# Tuning a nanobody against a cupin protein

The target was a cupin domain-containing protein from an unclassified member of the Halobacteriales, and the binder was a 114-residue nanobody. Every structure and change in binding described here was computed, not measured.

Target sequence, possibly one domain of the full protein: MSEQASTPQIRRVEDIEYESVGAADGMEKGVLVGEEHGAPNLAIRRFTLAPGGSVPRHTNEIEHEQYVLEGEYVVGIDDTEYTVSAGDTLHIPAGVVHWYRNEGDEQGAFLCAVPTGDDEIKLVE

Starting nanobody: DVQLQESGGGLVQAGGSLRLSCAASGSISSFSLMGWWRQAPGKEREFVARISRSGSTYLADSVKGRFTISIDSAENTLALQMNRLKPEDTAVYYCFAFNSKTYWGQGTQVTVSS

Computed backbone of the complex, before any changes:
């Protein structure tokens, strides 16, 4: 990736491309704005979690800050389960095991802010 | 916008079989997840089965071994094969599809008589 200087960006909702999160059942990720759009330090992503969808236990080398947009679903962080709903905010520290489970018939969705760079998902057992 | 339409519901005796279908107005290969939920009278909607784009399937414990979920690419439909039906399977069955947004069908009634 280029170390491009920042330029102003307006990203329209209809221009956001979503892709499946390969490790998950029923999670899609849209990069709202990030490094490929000229944002040098931070990226904002929107994730959706299908009714009945789930993400297995995993870690990331970077921290994640999340704001819940829609629904009510379970997030596991380390050994504790939390039920989160629209309006809640989460901090998931770097390297901490976490997972998601949406047991309801309402879609879940959250914003996720991360530092730019490689946000590799590392599955655990 | 995506439209989903279920078919194949009806009345069947306990122990019998039914095959539900869900047709989508667009290509079903565009969805990362599709599946079925059901709602019995007086109860909340409950999960039945889902299938991912890669073909991975997951079924609720209450139907595992009796129901099979599949995609028919030639017909552009999602299917639910329901065998050894029980009266407790009586419900309205809803198709859903997901690809950043969730879409629901209108539902089809399945009634299993004892």
């Amino acid at each position: 990736m280029s170390e491009q200087a920042s330029t102003p960006q307006i990203r329209r909702v209809e221009d956001i491309e979503y892709e499946s999160v390969g490790a998950a059942d029923g999670m899609e990720k849209g990069v709202l704005v990030g490094e490929e759009h000229g944002a040098p330090n931070l990226a904002i992503r929107r994730f959706t979690l299908a009714p009945g969808g789930s993400v297995p236990r995993h870690t990331n080398e970077i921290e994640h800050e999340q704001y819940v947009l829609e629904g009510e679903y379970v997030v596991g962080i380390d050994d504790t389960e939390y039920t989160v709903s629209a309006g809640d905010t989460l901090h998931i520290p770097a390297g901490v095991v976490h997972w998601y489970r949406n047991e309801g018939d309402e879609q879940g969705a959250f914003l996720c802010a991360v530092p730019t760079g490689d946000d590799e998902i590392k599955l655990v057992e | 916008d995506v439209q989903l339409q279920e078919s194949g519901g009806g009345l069947v005796q306990a122990g019998g079989s039914l095959r539900l279908s869900c047709a989508a107005s667009g290509s079903i290969s565009s969805f990362s997840l599709m599946g079925w939920w059901r709602q019995a009278p007086g109860k909340e909607r409950e999960f039945v089965a889902r299938i991912s784009r890669s073909g991975s399937t997951y079924l609720a414990d209450s139907v595992k071994g009796r129901f099979t979920i599949s995609i028919d690419s030639a017909e552009n439909t999602l299917a639910l094969q329901m065998n050894r039906l029980k009266p407790e399977d009586t419900a309205v069955y809803y198709c859903f599809a997901f690809n950043s947004k969730t879409y629901w069908g209108q539902g089809t009634q399945v009634t299993v008589s004892s």

Numbering runs sequentially along each chain, without an antibody scheme.

The starting design used all three binding loops, or CDRs. In CDR3, Phe98 lay across the target's Gly26, Met27, Glu28, Thr48, Leu49, Ala50 and Gln107. Nearby, Ser100 rested against target Tyr18, while Thr102 met target Pro51 and hydrogen-bonded to target Gln107.

In CDR1, Ser32 hydrogen-bonded to target Glu28 and Leu33 leaned on target Gly26. CDR2's Arg50 formed a salt bridge with target Asp25. The framework joined in too, with Trp37, Arg45 and Trp104 together covering the target's Pro51, Gly104 and Asp105.

## Round 1: Arg50→Ser and Asn99→Lys

The binder bearing Arg50→Ser and Asn99→Lys underperformed the starting design in predicted binding. Arg50 had paired with target Asp25 and hydrogen-bonded to the backbone of target Gly52, whereas CDR3's Asn99 only grazed target Glu28. A short, neutral serine probably could not fill arginine's place, but the variant had no reliable pose in which to check. Both mutations were dropped.

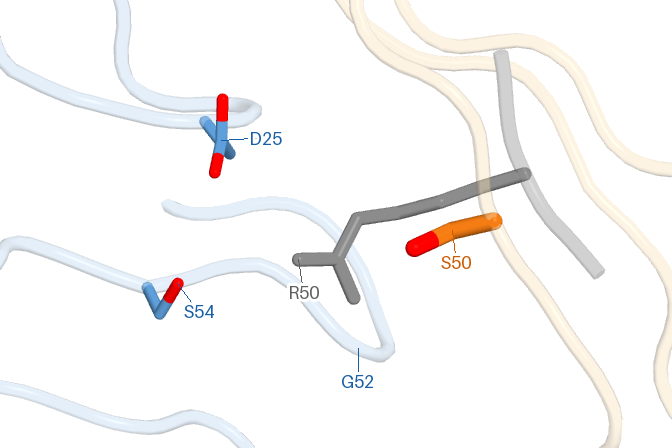
Arg50→Ser beside target Asp25, Gly52 and Ser54, with the old side chain in gray, the new one in orange and target residues in blue. Dashes in these pictures mark polar contacts in a single prediction; the text counts only contacts that most of the models share.

## Round 2: Phe96→Asp and Ser100→Tyr

As a result of Phe96→Asp and Ser100→Tyr, predicted affinity fell sharply. Phe96, at the base of CDR3, had brushed target Pro51, and Ser100 had sat against target Tyr18. Aspartate may have been a poor neighbour for the nonpolar proline ring, or the new tyrosine may have lacked room. The variant could not be placed with confidence and was set aside.

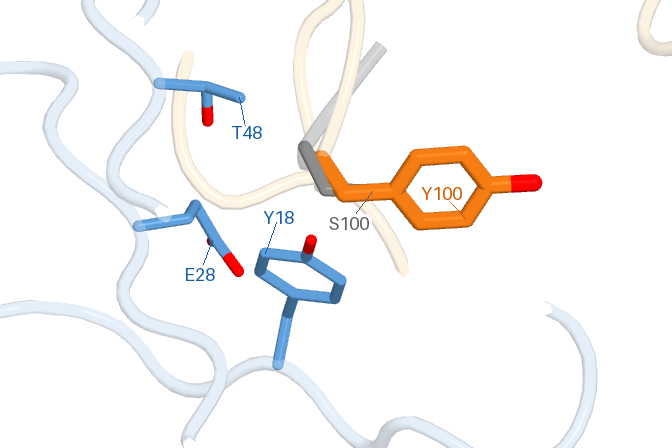
Ser100→Tyr overlaid on the earlier pose, near target Tyr18, Glu28 and Thr48.

## Round 3: Ser32→Arg and Ser100→Leu

Against this target, the variant with Ser32→Arg and Ser100→Leu was predicted to be a far worse binder than the start. Arginine might look like a natural partner for target Glu28, but Ser32 was already close enough to hydrogen-bond to it, so a longer side chain could overshoot. Leucine could likewise crowd target Tyr18. No dependable pose emerged to test either idea, and both serines stayed.

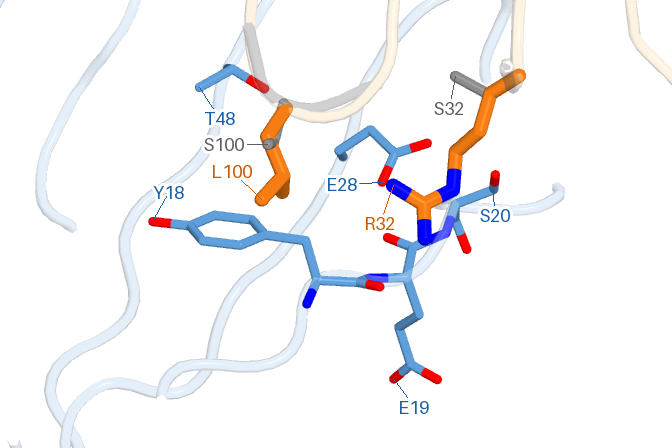
Ser32→Arg and Ser100→Leu overlaid on the earlier pose, near target Tyr18, Ser20 and Glu28.

## Round 4: Phe96→Ile and Phe98→Leu

Phe96→Ile with Phe98→Leu seemed to greatly diminish modelled affinity. Both positions remained hydrophobic, yet the binder's placement became uncertain. Phe98 had spanned the target's Gly26–Glu28 and Thr48–Ala50 stretches, while Phe96 scarcely reached target Pro51. Losing the broad, flat ring at 98 was therefore the likelier cause, though the pair did not isolate it. Neither mutation was kept.

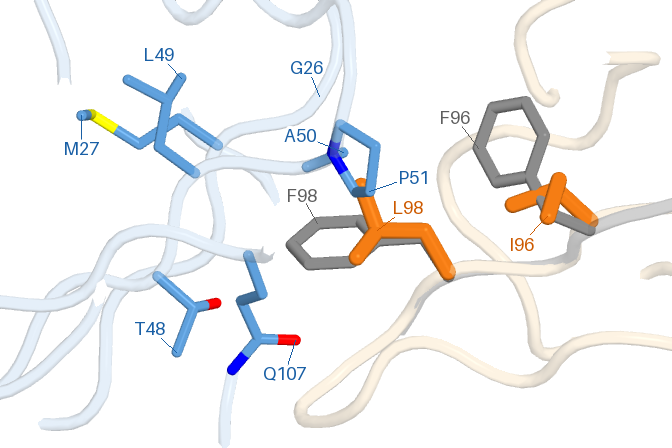
Phe96→Ile and Phe98→Leu overlaid on the earlier pose, with target Met27, Thr48, Pro51 and Gln107.

## Round 5: Ser100→Phe and Thr102→Val

The binder carrying Ser100→Phe and Thr102→Val fell far short of the start in predicted binding. Valine has roughly threonine's shape but lacks its hydroxyl, so it cannot offer target Gln107 a side-chain hydrogen bond. Phenylalanine, meanwhile, brought bulk to the position beside target Tyr18. Either could explain why no convincing pose appeared, and the pair was discarded.

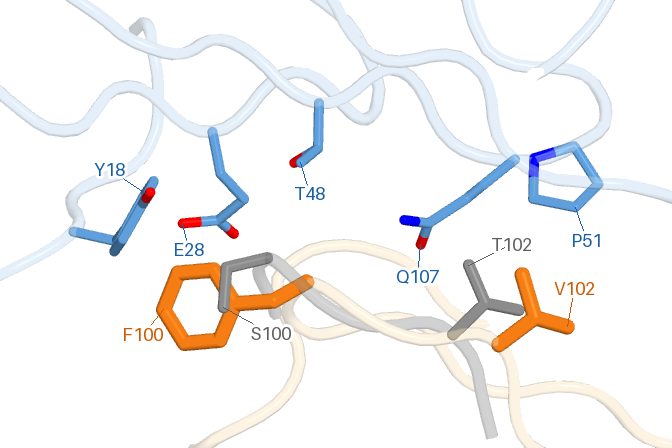
Ser100→Phe and Thr102→Val with target Tyr18, Pro51 and Gln107.

## Round 6: Ser32→Asn and Phe98→Glu

With Ser32→Asn and Phe98→Glu, computed affinity dropped steeply. Glutamate replaced a well-packed ring with a negative charge close to target Glu28, plausibly adding repulsion to lost packing. Asparagine can hydrogen-bond, but perhaps not with the geometry Ser32 had used for that same target residue. The pose was unresolved, and the start remained the best design so far.

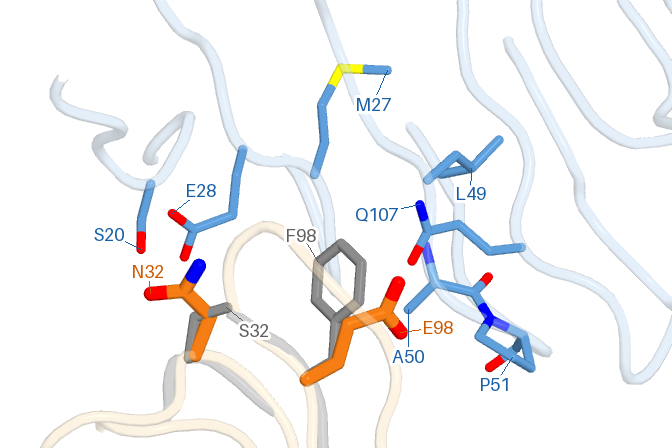
Ser32→Asn and Phe98→Glu overlaid on the earlier pose, near target Met27, Glu28 and Gln107.

## Round 7: Arg50→Ser and Asn99→Tyr

The variant with Arg50→Ser and Asn99→Tyr was modelled as a much worse binder than the start. It gave up the arginine facing target Asp25, as round 1 had, but fared worse. Since those variants differed only at position 99, tyrosine seemed less suitable than lysine near the acidic target Glu28. No trustworthy pose showed why, and the variant was dropped.

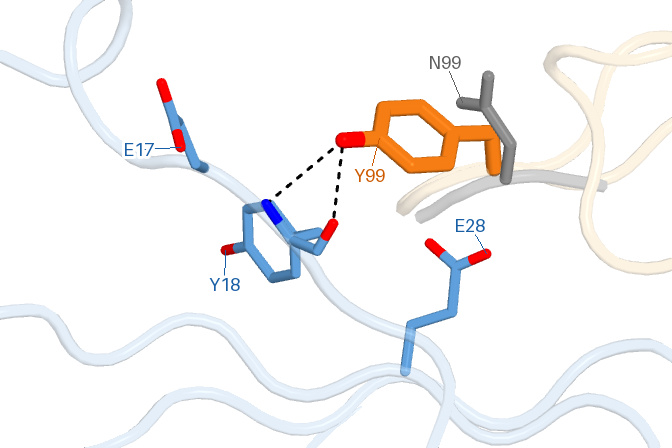
Asn99→Tyr with target Glu17, Tyr18 and Glu28.

## Round 8: Leu33→Met and Arg53→Glu

Leu33→Met with Arg53→Glu appeared to enhance predicted affinity. Met33 kept leucine's contact with target Gly26 and also reached target Asp25, perhaps because an unbranched, flexible chain follows that loop more easily. In CDR2, Arg53 had only skimmed target Ser20, whereas Glu53 hydrogen-bonded to it, a natural role for a carboxylate.

Each mutation added a contact, so neither could take sole credit. Both were carried forward in the new best design so far.

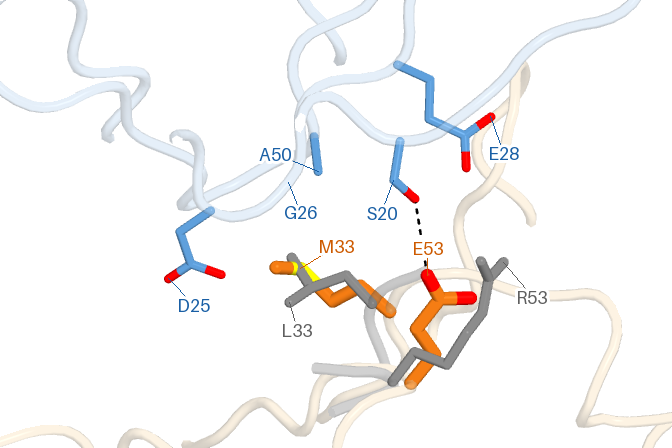
Leu33→Met and Arg53→Glu with target Ser20, Asp25 and Gly26.

## Round 9: Ser52→Ala and Asn99→Arg

The binder bearing Ser52→Ala and Asn99→Arg was predicted to underperform the best design so far. Locally, the contacts looked attractive. CDR2's Ser52 had lacked a steady partner, but Ala52 rested on target Asp25. Arg99 turned a glancing contact with target Glu28 into a salt bridge, and Met33 reached target Gly53.

Elsewhere, however, packing was lost between Phe98 and target Met27, Thr102 and target Gln107, and Trp104 and target Pro51. Those losses may have outweighed the gains, and the pair was not kept.

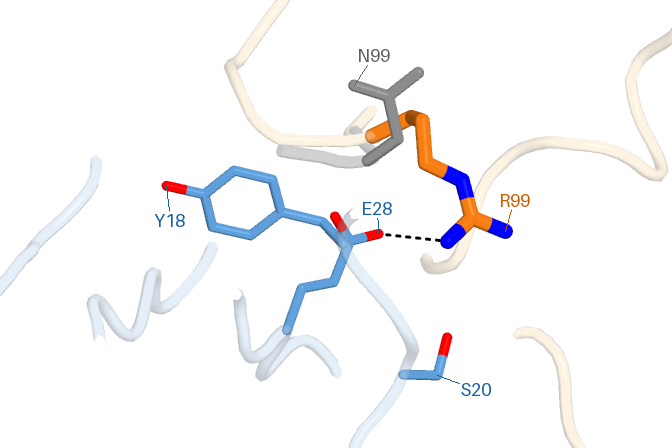
Asn99→Arg with target Tyr18, Ser20 and Glu28.

## Round 10: Asn99→Arg and Lys101→Arg

As a result of Asn99→Arg and Lys101→Arg, expected affinity decreased greatly. This time Arg99 made no salt bridge, merely brushing target Tyr18 and Glu28. Arg101, also in CDR3, touched target Gln107 as lightly as lysine had. Meanwhile Phe98 lost its packing against target Gly26 and Met27, as did Thr102 against target Gln107. The arginines may have unsettled the loop, and both were discarded.

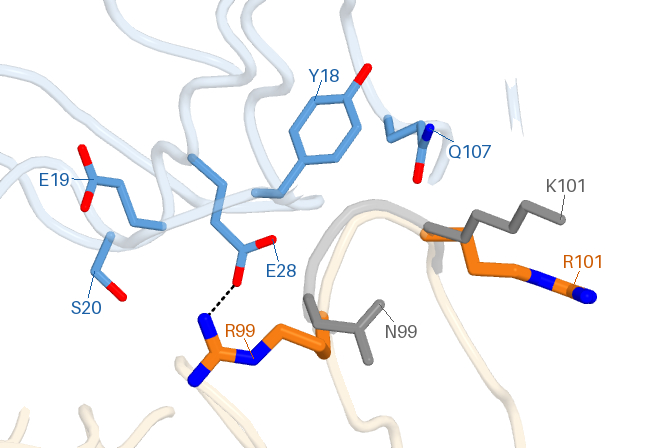
Asn99→Arg and Lys101→Arg with target Tyr18, Glu28 and Gln107.

## Round 11: Arg50→Phe and Phe96→Tyr

The variant with Arg50→Phe and Phe96→Tyr was a better predicted binder than the best design so far. Phe50 gave up the salt bridge to target Asp25 and the hydrogen bond to target Gly52, lying against the aspartate instead. Tyr96 packed against target Pro51 and hydrogen-bonded to its backbone, where phenylalanine had hardly made contact. Ser100 also gained a backbone hydrogen bond to target Gln107, while Arg45 lost its salt bridge to target Asp105.

Exposed salt bridges compete with water, so snug packing and well-placed hydrogen bonds may have been worth more. Both mutations joined Met33 and Glu53 in the best design so far.

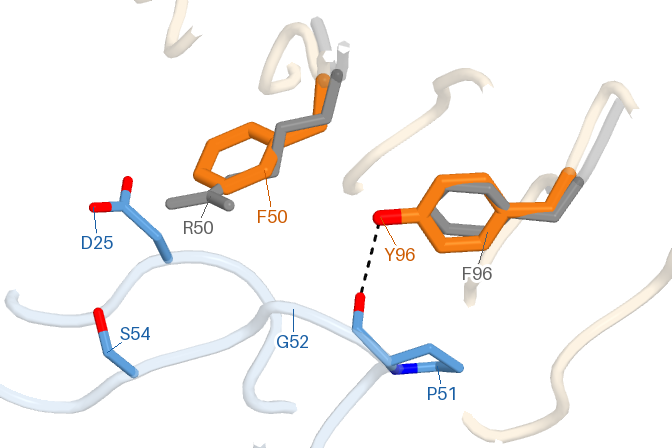
Arg50→Phe and Phe96→Tyr with target Asp25, Pro51 and Gly52.

## Round 12: Tyr96→Arg and Phe98→Ile

Tyr96→Arg with Phe98→Ile seemed to weaken predicted binding severely. The pair removed both the ring against target Pro51 and the ring lying across the strands around target Met27 and Leu49. A flexible, charged arginine and a branched isoleucine probably could not reproduce those flat surfaces. The variant found no reliable pose and was dropped.

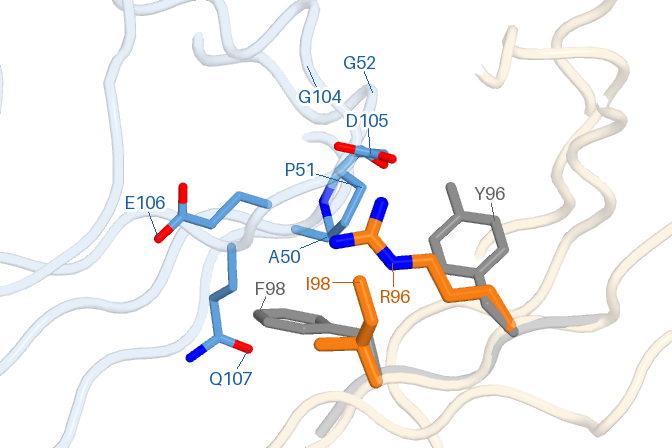
Tyr96→Arg and Phe98→Ile overlaid on the earlier pose, near target Ala50, Pro51, Asp105 and Gln107.

## Round 13: Tyr96→Phe and Lys101→Arg

The binder carrying Tyr96→Phe and Lys101→Arg trailed the best design so far by a wide margin in predicted binding. It adopted a different pose, in which neither new residue held a steady target contact. Losing the hydroxyl that could bond to target Pro51 was a plausible cause. However, Arg101 had also been part of round 10's large decline, so the blame could not be assigned. Tyr96 and Lys101 stayed.

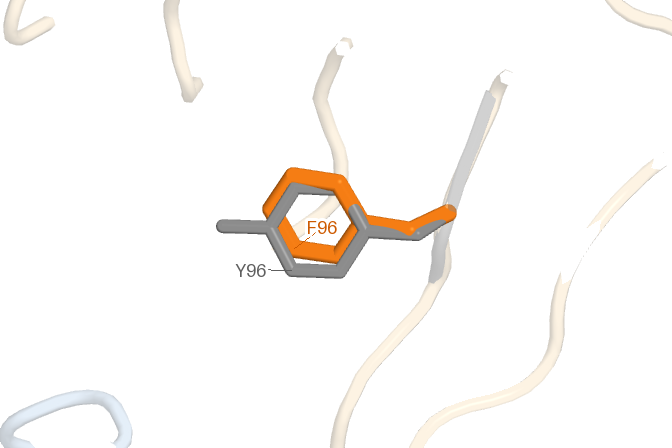
Tyr96→Phe with the old binder overlaid on the new pose, and no target residue near enough to draw.

## Round 14: Ser32→Arg and Phe98→Tyr

Following Ser32→Arg and Phe98→Tyr, modelled affinity fell a long way. Tyrosine preserved the ring at 98, but its hydroxyl may not have fitted against the target's strands. Alternatively, arginine may have disrupted Ser32's close fit with target Glu28, as suspected in round 3. The pose was too uncertain to tell, and neither mutation was retained.

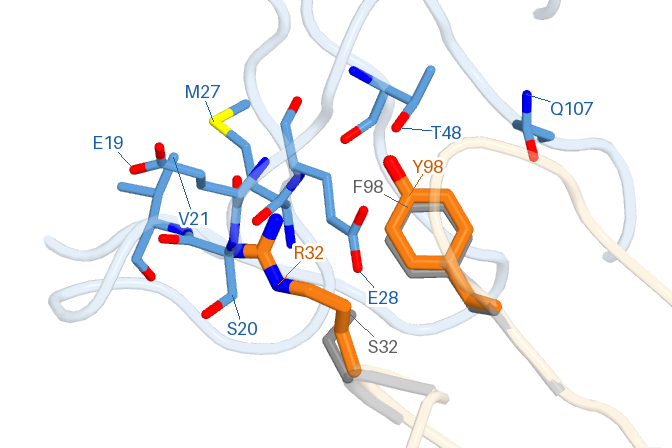
Ser32→Arg and Phe98→Tyr overlaid on the earlier pose, near target Ser20, Met27, Glu28 and Thr48.

## Round 15: Phe50→Gln and Lys101→Arg

The variant with Phe50→Gln and Lys101→Arg was computed to be a far worse binder than the best design so far. Gln50 traded packing against target Asp25 for a hydrogen bond to the backbone of target Gly52, while position 101 still only grazed target Gln107. These modest shifts did not explain so large a decline, and the recurring Arg101 remained a suspect alongside the lost ring. The pair was set aside.

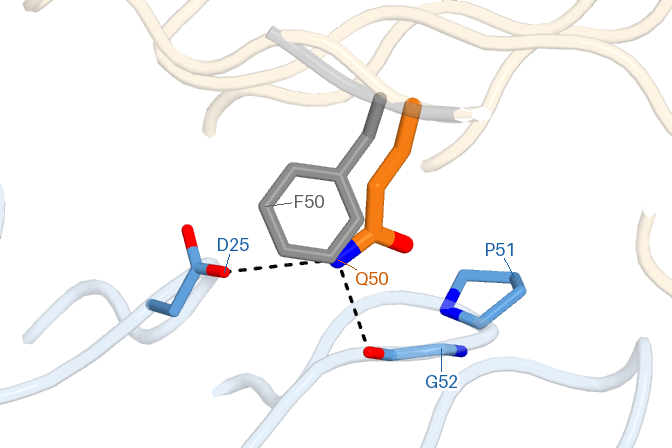
Phe50→Gln with target Asp25, Pro51 and Gly52.

## Round 16: Met33→Phe and Thr102→Tyr

Met33→Phe with Thr102→Tyr appeared to reduce predicted affinity drastically. Met33 had fitted against target Asp25, Gly26 and Ala50, while Thr102 had touched target Pro51 and hydrogen-bonded to target Gln107. Large, rigid rings may have been too much for either site, though no credible pose was available to confirm it. Neither was kept.

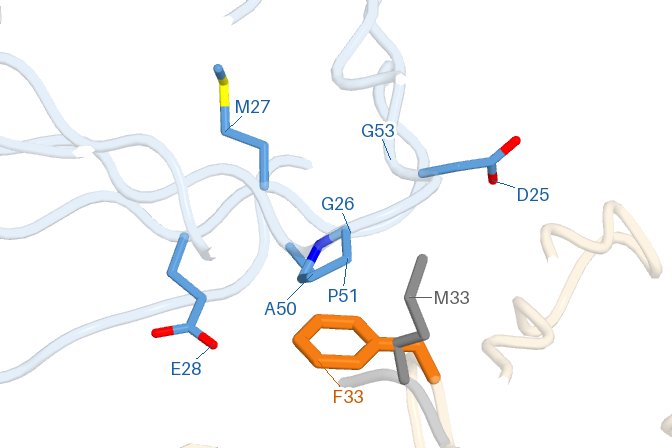
Met33→Phe with target Asp25, Gly26 and Ala50.

## The final design

The best design overall came from round 11 and combined Leu33→Met, Arg50→Phe, Arg53→Glu and Phe96→Tyr. It was predicted to bind far better than the start, with moderate confidence in the modelled interface.

Final nanobody: DVQLQESGGGLVQAGGSLRLSCAASGSISSFSMMGWWRQAPGKEREFVAFISESGSTYLADSVKGRFTISIDSAENTLALQMNRLKPEDTAVYYCYAFNSKTYWGQGTQVTVSS

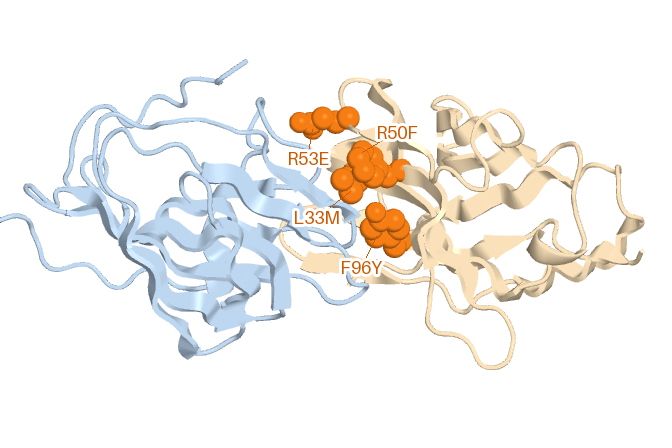
The whole final complex, with the target in pale blue, the binder in pale orange and the side chains that differ from the start as orange spheres.

## What this target wants from a binder

Mutations always came in pairs, so preferences at single positions are inferences. The predictions favored a CDR3 built around Phe98, spread across the target's Gly26–Glu28 and Thr48–Ala50 stretches. Around it they favored Tyr96, offering a ring and a hydroxyl to target Pro51, a small Ser100 beside target Tyr18, and a compact, polar Thr102 bonding to target Gln107. Framework Trp37, Arg45 and Trp104 covered the patch around target Pro51 and Asp105, but were never varied.

In the other loops, the predictions favored a small hydrogen-bonding Ser32 at target Glu28, a flexible Met33 and an aromatic Phe50 against target Asp25, and an acceptor such as Glu53 for target Ser20.

They disfavored every variant that replaced Phe98 or Thr102, enlarged Ser32, Asn99 or Ser100, removed the ring at 96, or put arginine at 101. Although the site is rich in acidic residues, adding positive charge never accompanied a predicted gain. The favored design relied on close packing and hydrogen bonds instead.